Target, the DUF7683 domain-containing protein of an unclassified Streptomyces (possibly one domain of it): MIIYVVTEFDKATEELLSEVQLENPDGTELAQLFNEPLNTFVNSYPIGTKEAEALATRYGLKFDLTKNNYFLDPYSEGA

Starting binder, a 113-residue nanobody (VHH): DVQLQASGGGSVQAGGSLRLSCVASQNVYSFDSLGWYRQVPGSQRERVALILNGRPYYAGSVEGRFTISRDNAKNSIYLQMNNLKPEDSAVYYCRASSGGAYWGQGTQVTVSS

This is the structural model for those sequences.
Amino acid sequence: MIIYVVTEFDKATEELLSEVQLENPDGTELAQLFNEPLNTFVNSYPIGTKEAEALATRYGLKFDLTKNNYFLDPYSEGA
Amino acid sequence: DVQLQASGGGSVQAGGSLRLSCVASQNVYSFDSLGWYRQVPGSQRERVALILNGRPYYAGSVEGRFTISRDNAKNSIYLQMNNLKPEDSAVYYCRASSGGAYWGQGTQVTVSS
């Protein structure tokens, strides 16, 4: 099982501010949003304006791209 | 005021194993997430493994090789690292989070070929 976490970093300090697990994620939709094949969608992906608008609409997230950097982080659940 | 102390790093040849430990000054059940991150100088910290809501999760690059765990009686988080590769060389940091993040001081892992 794959979970997807949005991580938030302060641009000025580079501190990790928050981690939010996406609820009921659609991995195929997410991979398409980041222009990746699903089977290689395993890295950490920067969230720009386009991605933030889509994620806000689909998952109800709020972004402040002027103050923070955001990444989409897929994780595999361990056995 | 939460304090985390990481230990167990060292030098090992490729294919080897190391076990990292991180002792918290408070009960680790009070945090929403517990994890291990790593950093090579000049780069941003990279996720390695996470316990989120009691379940373990891994970055794809370490899946099947690394195991994160916790021992709530000892307020500790562990990272068992098997089949180590040179690209695993980094300073490893443990992390606990509940609204904000607390970081341990790093422990160096060096994997030589």
């Amino acid at each position: 099982m794959i979970i997807y976490v949005v991580t938030e970093f302060d641009k000025a300090t580079e501190e990790l501010l928050s981690e939010v697990q996406l609820e009921n994620p659609d991995g195929t939709e997410l991979a398409q949003l980041f222009n990746e094949p699903l089977n290689t969608f395993v890295n950490s992906y920067p969230i720009g304006t386009k991605e933030a608008e889509a994620l806000a609409t689909r998952y109800g997230l709020k972004f402040d791209l002027t103050k923070n950097n955001y990444f989409l982080d897929p994780y595999s659940e361990g056995a | 005021d939460v304090q985390l102390q990481a230990s167990g790093g060292g030098s090992v040849q490729a294919g080897g194993s190391l076990r990292l430990s991180c002792v918290a000054s408070q009960n680790v059940y009070s945090f929403d997430s517990l994890g291990w991150y790593r950093q090579v100088p000049g780069s941003q910290r990279e996720r390695v493994a996470l316990i989120l809501n009691g379940r373990p999760y891994y970055a794809g690059s370490v899946e099947g090789r690394f195991t994160i765990s916790r021992d709530n009686a000892k307020n500790s988080i562990y990272l068992q690292m098997n089949n180590l590769k040179p690209e695993d060389s980094a300073v490893y940091y443990c992390r606990a989070s509940s609204g904000g993040a607390y970081w341990g001081q790093g422990t160096q892992v060096t994997v030589s070929s």

The site lies mostly on the target's strands: Met1, Ile3 and Val5, Leu17 to Glu19, Gln21, and Asp73 to Gly78. Loops add Leu16 and Val42 to Ser44. Residues are numbered sequentially along each chain, without an antibody numbering scheme. All structures are computed, and every effect on binding is read from those models rather than measured. Each mutant is built on and compared with the reference, the best design up to that point.

## Mutant 1: S97L

S97L, in CDR3, is predicted to bind better than the starting nanobody, which has no reliable docked position. The mutant docks with Leu97 against the target's Leu16, Leu17 and Ser18. Leucine offers a nonpolar surface that serine lacks, and this probably gives the loop an anchor. The mutant becomes the reference.

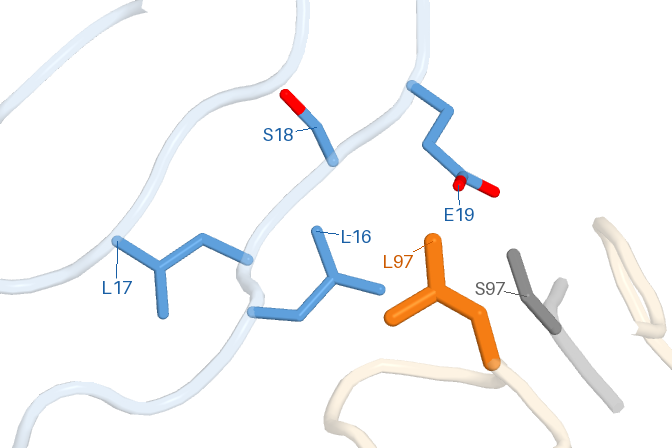
S97L beside target Leu16, Leu17, Ser18 and Glu19, with the old side chain gray, the new one orange and the target blue. These views use one predicted model apiece and draw its polar contacts as dashes; a bond that most other predictions lack is treated as absent in the text.

## Mutant 2: A101M

With A101M, also in CDR3, predicted binding is weaker. Ala101 touches target Leu16, and the longer methionine reaches Ser18 as well, but the nanobody shifts. Its Tyr37 gains contact with target Leu16, and its Gln44 with Phe9 and Phe71. In exchange, binder Ser33 loses its hydrogen bond to target Glu19, and Arg95 and Leu97 leave Leu16. The added bulk seems to displace better contacts, so Ala101 stays.

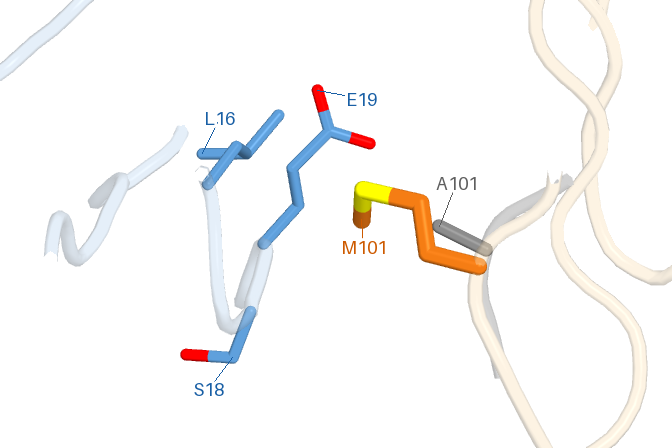
A101M near target Leu16, Ser18 and Glu19, with the old binder laid onto the new pose.

## Mutant 3: L50V+R55Y+Y58L

These CDR2 replacements give a predicted loss. Leu50 spans target Glu19 and Tyr75, whereas the shorter valine reaches only Tyr75. Arg55 grazes target Glu77, and tyrosine finds no lasting partner. Leu58 keeps the main-chain hydrogen bond to target Ser76 and adds another. Elsewhere, binder Pro56 bonds to target Gly78, but Arg47 loses Pro74 and Leu97 loses Leu16. Thinner packing may be the cost, though no single replacement can be blamed. None is kept.

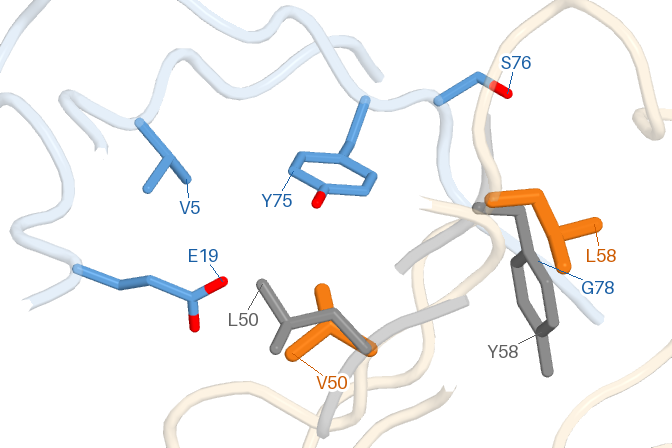
Y58L and L50V with target Val5, Glu19, Tyr75, Ser76 and Gly78.

## Mutant 4: L52M+Y57M+Y58H

This CDR2 combination is superior by the computed score. Leu52 touches only target Val5, while Met52 also covers Glu19 and Gln21. Met57 holds the tyrosine's contacts with target Ile3 and Tyr75 but gives up Glu77. His58 retains the main-chain bond to target Ser76 and hydrogen-bonds to the backbone of Gly78. Binder Pro56 also bonds to Gly78, and Thr67 meets target Ala79. CDR2 may sit more snugly along the strand, but the credit belongs to the set, and all three enter the reference.

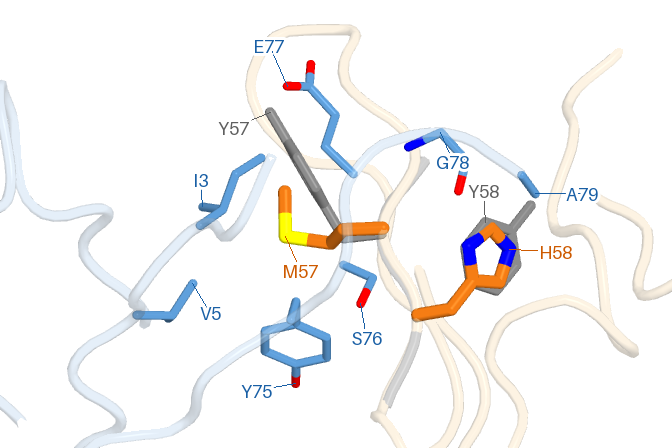
Y57M and Y58H with target Ile3, Val5 and Tyr75 to Ala79.

## Mutant 5: M57Y+H58I+L97A

Predicted binding is far weaker for M57Y+H58I+L97A. In CDR2, Tyr57 adds target Ser76 and Glu77 to the methionine's contacts, while Ile58 keeps the Ser76 bond but cannot make histidine's bond to Gly78. In CDR3, alanine gives up all the packing of Leu97 on target Leu16, Ser18 and Glu19. Binder Tyr37 and Trp103 pick up Leu16 without rescuing the design. Loss of the leucine anchor is a likely contributor, given the first mutant, and the reference stands.

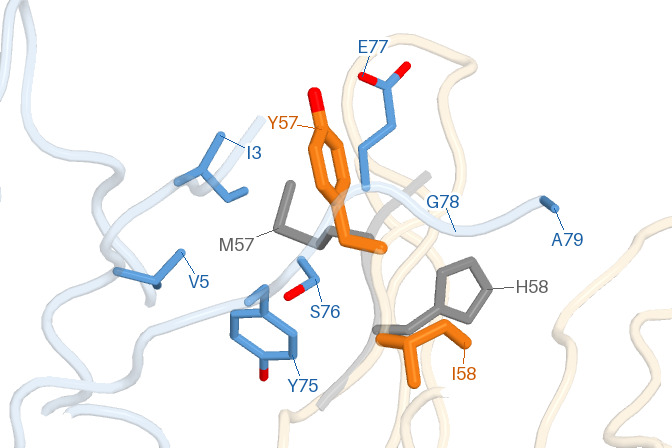
M57Y and H58I with target Ile3, Val5 and Tyr75 to Ala79.

## Mutant 6: L50R

L50R is predicted to bind much worse, and the complex no longer has a dependable pose. Leu50 of CDR2 lies against target Glu19 and Tyr75. An arginine might be expected to pair with the glutamate, but its long, charged side chain probably cannot fit a space suited to leucine. Leu50 is retained.

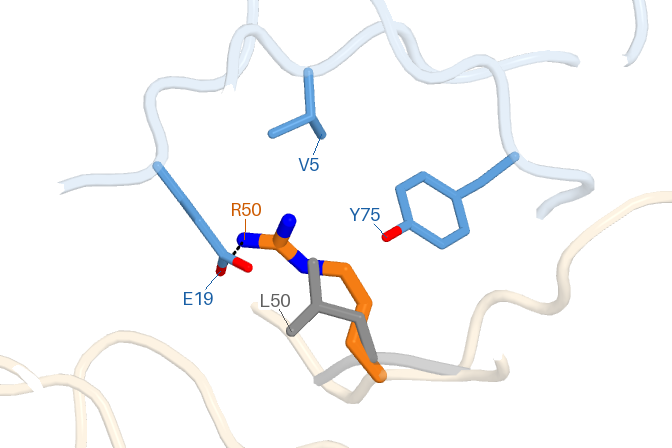
L50R with target Val5, Glu19 and Tyr75.

## Mutant 7: P56K

P56K, in CDR2, leaves predicted binding about the same. Pro56 makes a main-chain hydrogen bond with target Gly78, whereas lysine only brushes Ser76 to Gly78 and forms no salt bridge with Glu77. Binder His58 loses its Gly78 bond and minor packing goes, while Tyr37 gains a bond to target Glu19. The Gly78 bonds look dispensable, or at least replaceable. The reference keeps its proline.

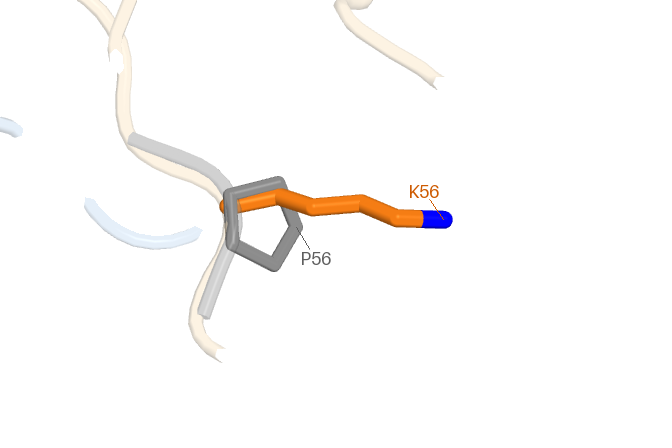
P56K, with no target residue close enough to be drawn.

## Mutant 8: L50A+R55M+P56Y

A large predicted loss follows these three CDR2 replacements. Ala50 has no steady contact where leucine touches target Glu19 and Tyr75. Met55 lies against target Ile3, Gln21 and Glu77 but cannot reproduce the Arg55 salt bridge to Glu77. Tyr56 preserves the main-chain bond to target Gly78, and binder Arg47 loses its packing on Pro74. A cavity at position 50 and the missing charge pair are both plausible causes. The mutant is dropped.

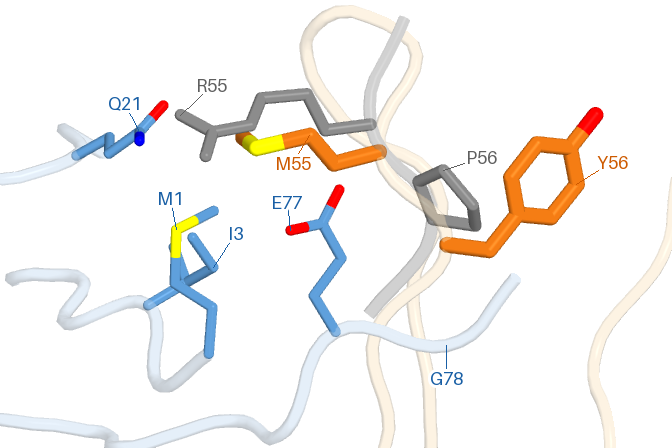
R55M and P56Y with target Met1, Ile3, Gln21, Glu77 and Gly78.

## Mutant 9: M52L

Restoring the original CDR2 leucine with M52L brings a predicted gain. Leu52 now touches the same target residues as methionine, Val5, Glu19 and Gln21, and binder Leu97 loses contact with Glu19, so the contacts do not explain the result. It does suggest that the fourth mutant owed its advantage to position 57, 58 or both. The new reference carries Leu52, Met57, His58 and Leu97.

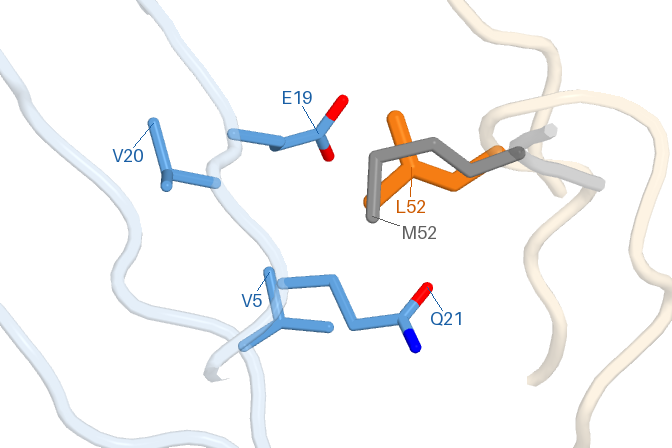
M52L with target Val5, Glu19, Val20 and Gln21.

## Mutant 10: H58W

H58W is level with the reference by the computed score. Both CDR2 residues make the main-chain bond to target Ser76, and tryptophan also spreads over Ser76, Glu77 and Gly78. Binder Asn53 gains a hydrogen bond to target Gln21, while Leu50 loses Glu19 and Glu63 loses Ser76. Position 58 apparently has room for a large ring, but the extra surface brings no net benefit. His58 remains.

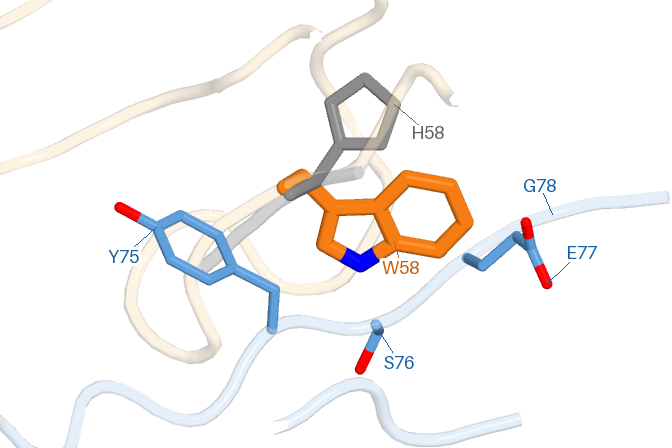
H58W along target Tyr75, Ser76, Glu77 and Gly78.

## Mutant 11: N53H+M57F+H58T

This CDR2 mutant is predicted to bind far worse. His53, like asparagine, hardly reaches target Gln21, and Thr58 keeps the Ser76 main-chain bond. Phe57 adds target Ser76 and Glu77 to the methionine's contacts, but binder Leu52 comes away from Val5 and Glu19. The rigid ring may lift the neighboring packing, although its effect cannot be separated from the other two. The reference is unchanged.

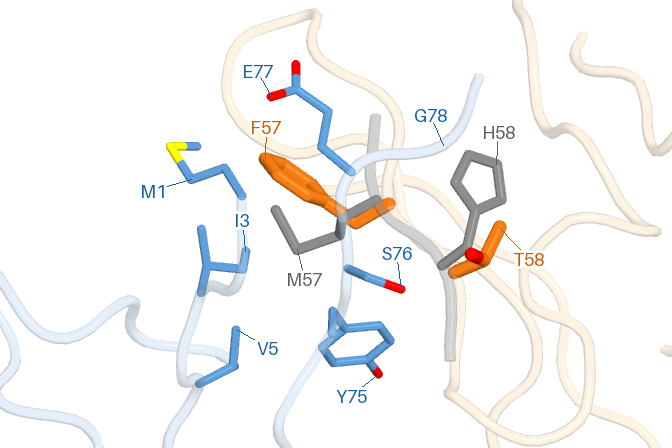
M57F and H58T with target Met1, Ile3, Val5 and Tyr75 to Gly78.

## Mutant 12: S33N+R95W+L97I

With S33N in CDR1 and R95W+L97I in CDR3, predicted binding is much weaker and no credible pose remains. In the reference, Ser33 hydrogen-bonds to target Glu19, Arg95 forms a salt bridge with it and touches Leu16, and Leu97 rests on Leu16 and Ser18. Tryptophan removes the charge while the other two replacements alter shape, which probably disrupts the whole cluster. None is adopted.

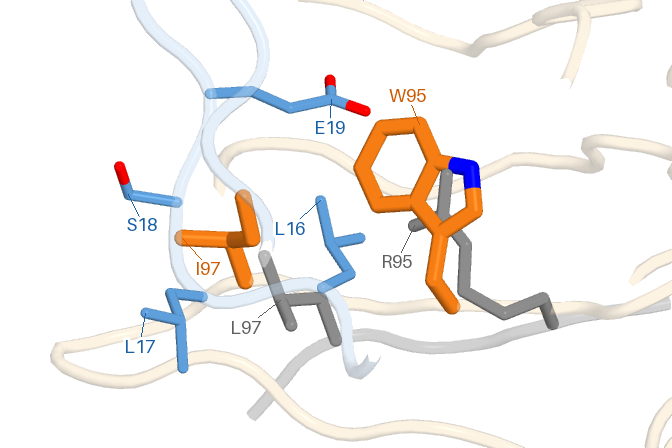
L97I and R95W with target Leu16, Leu17, Ser18 and Glu19.

## Mutant 13: L50R+R55Y+A101G

This combination is far inferior by the computed score and cannot be docked with confidence. In CDR2 it replaces the leucine against target Glu19 and Tyr75 and the arginine paired with Glu77. In CDR3 it trims an alanine that only skims target Leu16. L50R alone already abolishes the pose, so little can be learned about the other two, and the reference holds.

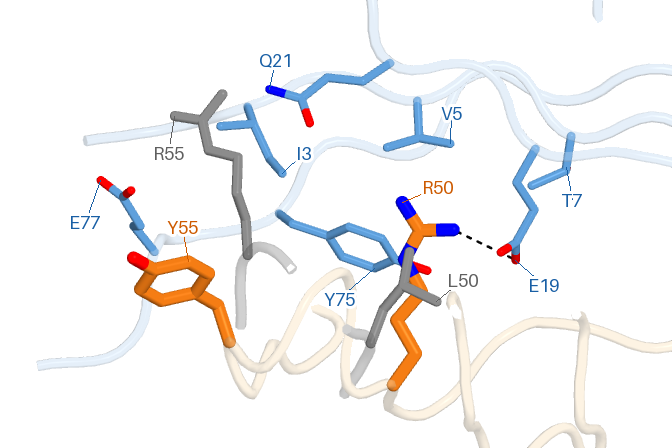
L50R and R55Y with target Ile3, Val5, Thr7, Glu19, Gln21, Tyr75 and Glu77.

## Mutant 14: L50Y+H58N+L97P

L50Y+H58N+L97P gives a large predicted loss, again without a trustworthy pose. In CDR2, tyrosine may crowd the space Leu50 fills by target Glu19 and Tyr75, although asparagine could in principle keep the His58 main-chain bond to Ser76. In CDR3, proline constrains the backbone and lacks the reach of Leu97 toward target Leu16 and Ser18. The causes cannot be untangled, and all three are discarded.

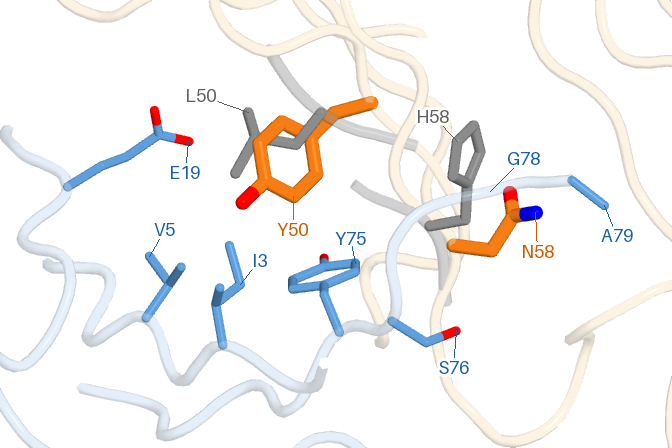
H58N and L50Y with target Ile3, Val5, Glu19, Tyr75, Ser76, Gly78 and Ala79.

## Mutant 15: L52I+R55P+M57S

Predicted binding is far weaker with these CDR2 replacements. Ile52 keeps only target Val5, losing the leucine's Glu19 and Gln21. Pro55 touches target Glu77 without a salt bridge, and Ser57 still meets Ile3 and Tyr75 but has much less nonpolar surface than methionine. Binder Leu50 also leaves target Glu19, although Tyr37 gains a bond to it. Several erosions probably add up, and the reference stays.

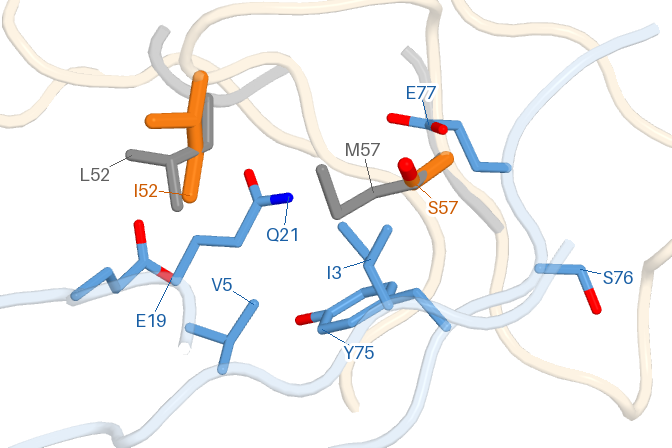
M57S and L52I with target Ile3, Val5, Glu19, Gln21 and Tyr75 to Glu77.

## Mutant 16: S33H+A59V+L97M

This mutant, with one replacement in each CDR, is predicted to bind much worse and has no settled pose. Histidine is far bulkier than the Ser33 that bonds to target Glu19. Valine enlarges Ala59, which lies just within reach of target Tyr75, and methionine reshapes the Leu97 contact with Leu16 and Ser18. Crowding near Glu19 is one possible cause among several. Nothing is carried forward.

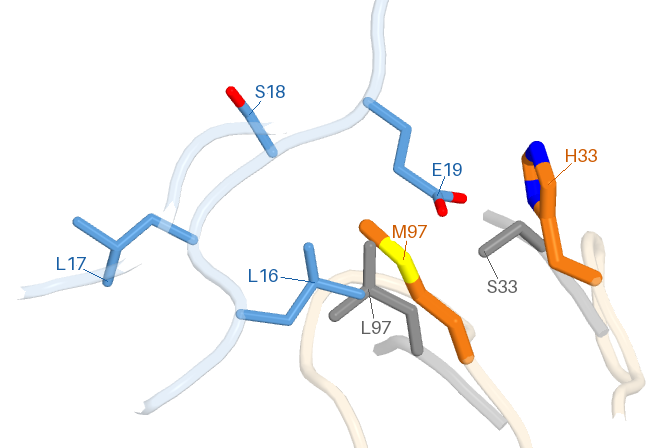
L97M and S33H with target Leu16, Leu17, Ser18 and Glu19.

## Mutant 17: L50Q

L50Q, in CDR2, produces a large predicted loss. Where leucine packs against target Glu19 and Tyr75, glutamine hydrogen-bonds to both and still lies against Tyr75. Binder Glu63 also gains a bond to target Ser76, and Leu97 touches Glu19. The contacts alone would not suggest a loss. The new bonds may fail to repay the cost of stripping water from a polar amide, and Leu50 stays.

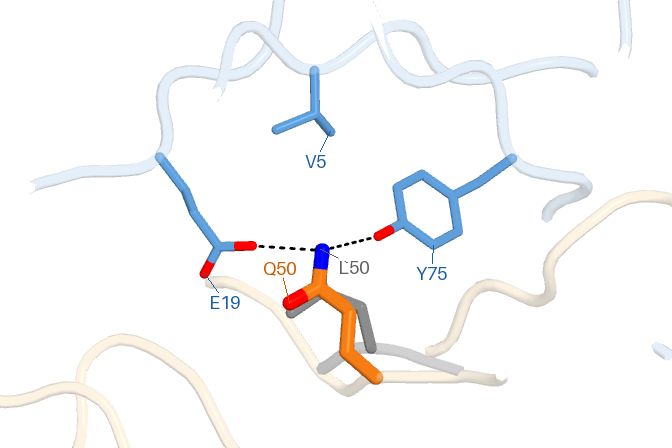
L50Q with target Val5, Glu19 and Tyr75.

## The best design and what the target wants

The best design is mutant 9, which differs from the start by Y57M+Y58H+S97L. It is predicted to bind far better, with a confidently modelled interface.

Its sequence: DVQLQASGGGSVQAGGSLRLSCVASQNVYSFDSLGWYRQVPGSQRERVALILNGRPMHAGSVEGRFTISRDNAKNSIYLQMNNLKPEDSAVYYCRALSGGAYWGQGTQVTVSS

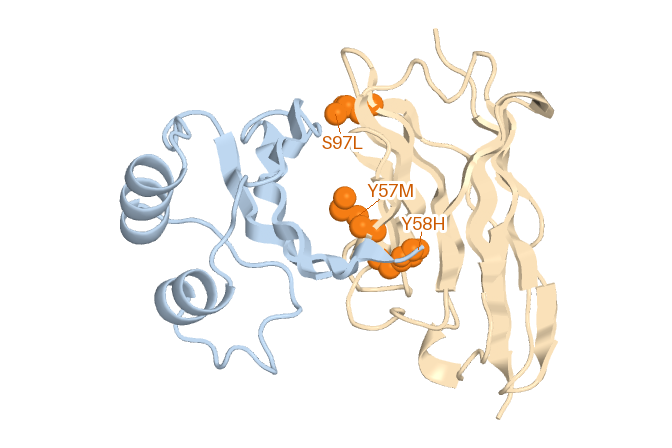
The final complex, with the target pale blue, the binder pale orange and side chains that differ from the start as orange spheres.

The predictions favor medium-sized nonpolar side chains across the target's strands. Binder Leu97 covers target Leu16 and Ser18, Leu50 covers Glu19 and Tyr75, Leu52 covers Val5, Glu19 and Gln21, and Met57 covers Ile3 and Tyr75. Single replacements support the three leucines, while Met57 is only tested in combinations. Position 50 looks especially strict: arginine and glutamine each fail alone, and smaller or aromatic residues appear only in losing mutants.

Around this packing, the models favor partners for the target's acids. Binder Ser33 and Arg95 engage Glu19, and Arg55 pairs with Glu77. Framework Arg47 pairs with target Asp73 and bonds to the backbone of Val42, Asn43 and Pro74. None of these is tested alone. Binder position 58 bonds to target Ser76 through its main chain and accepts histidine or tryptophan, while position 56 accepts proline or lysine.

The predictions argue against charge or polarity at binder position 50, a methionine-sized residue at 101, and combinations that disturb the cluster around target Leu16 and Glu19. They also give no reason to pursue extra contacts that unseat the existing packing.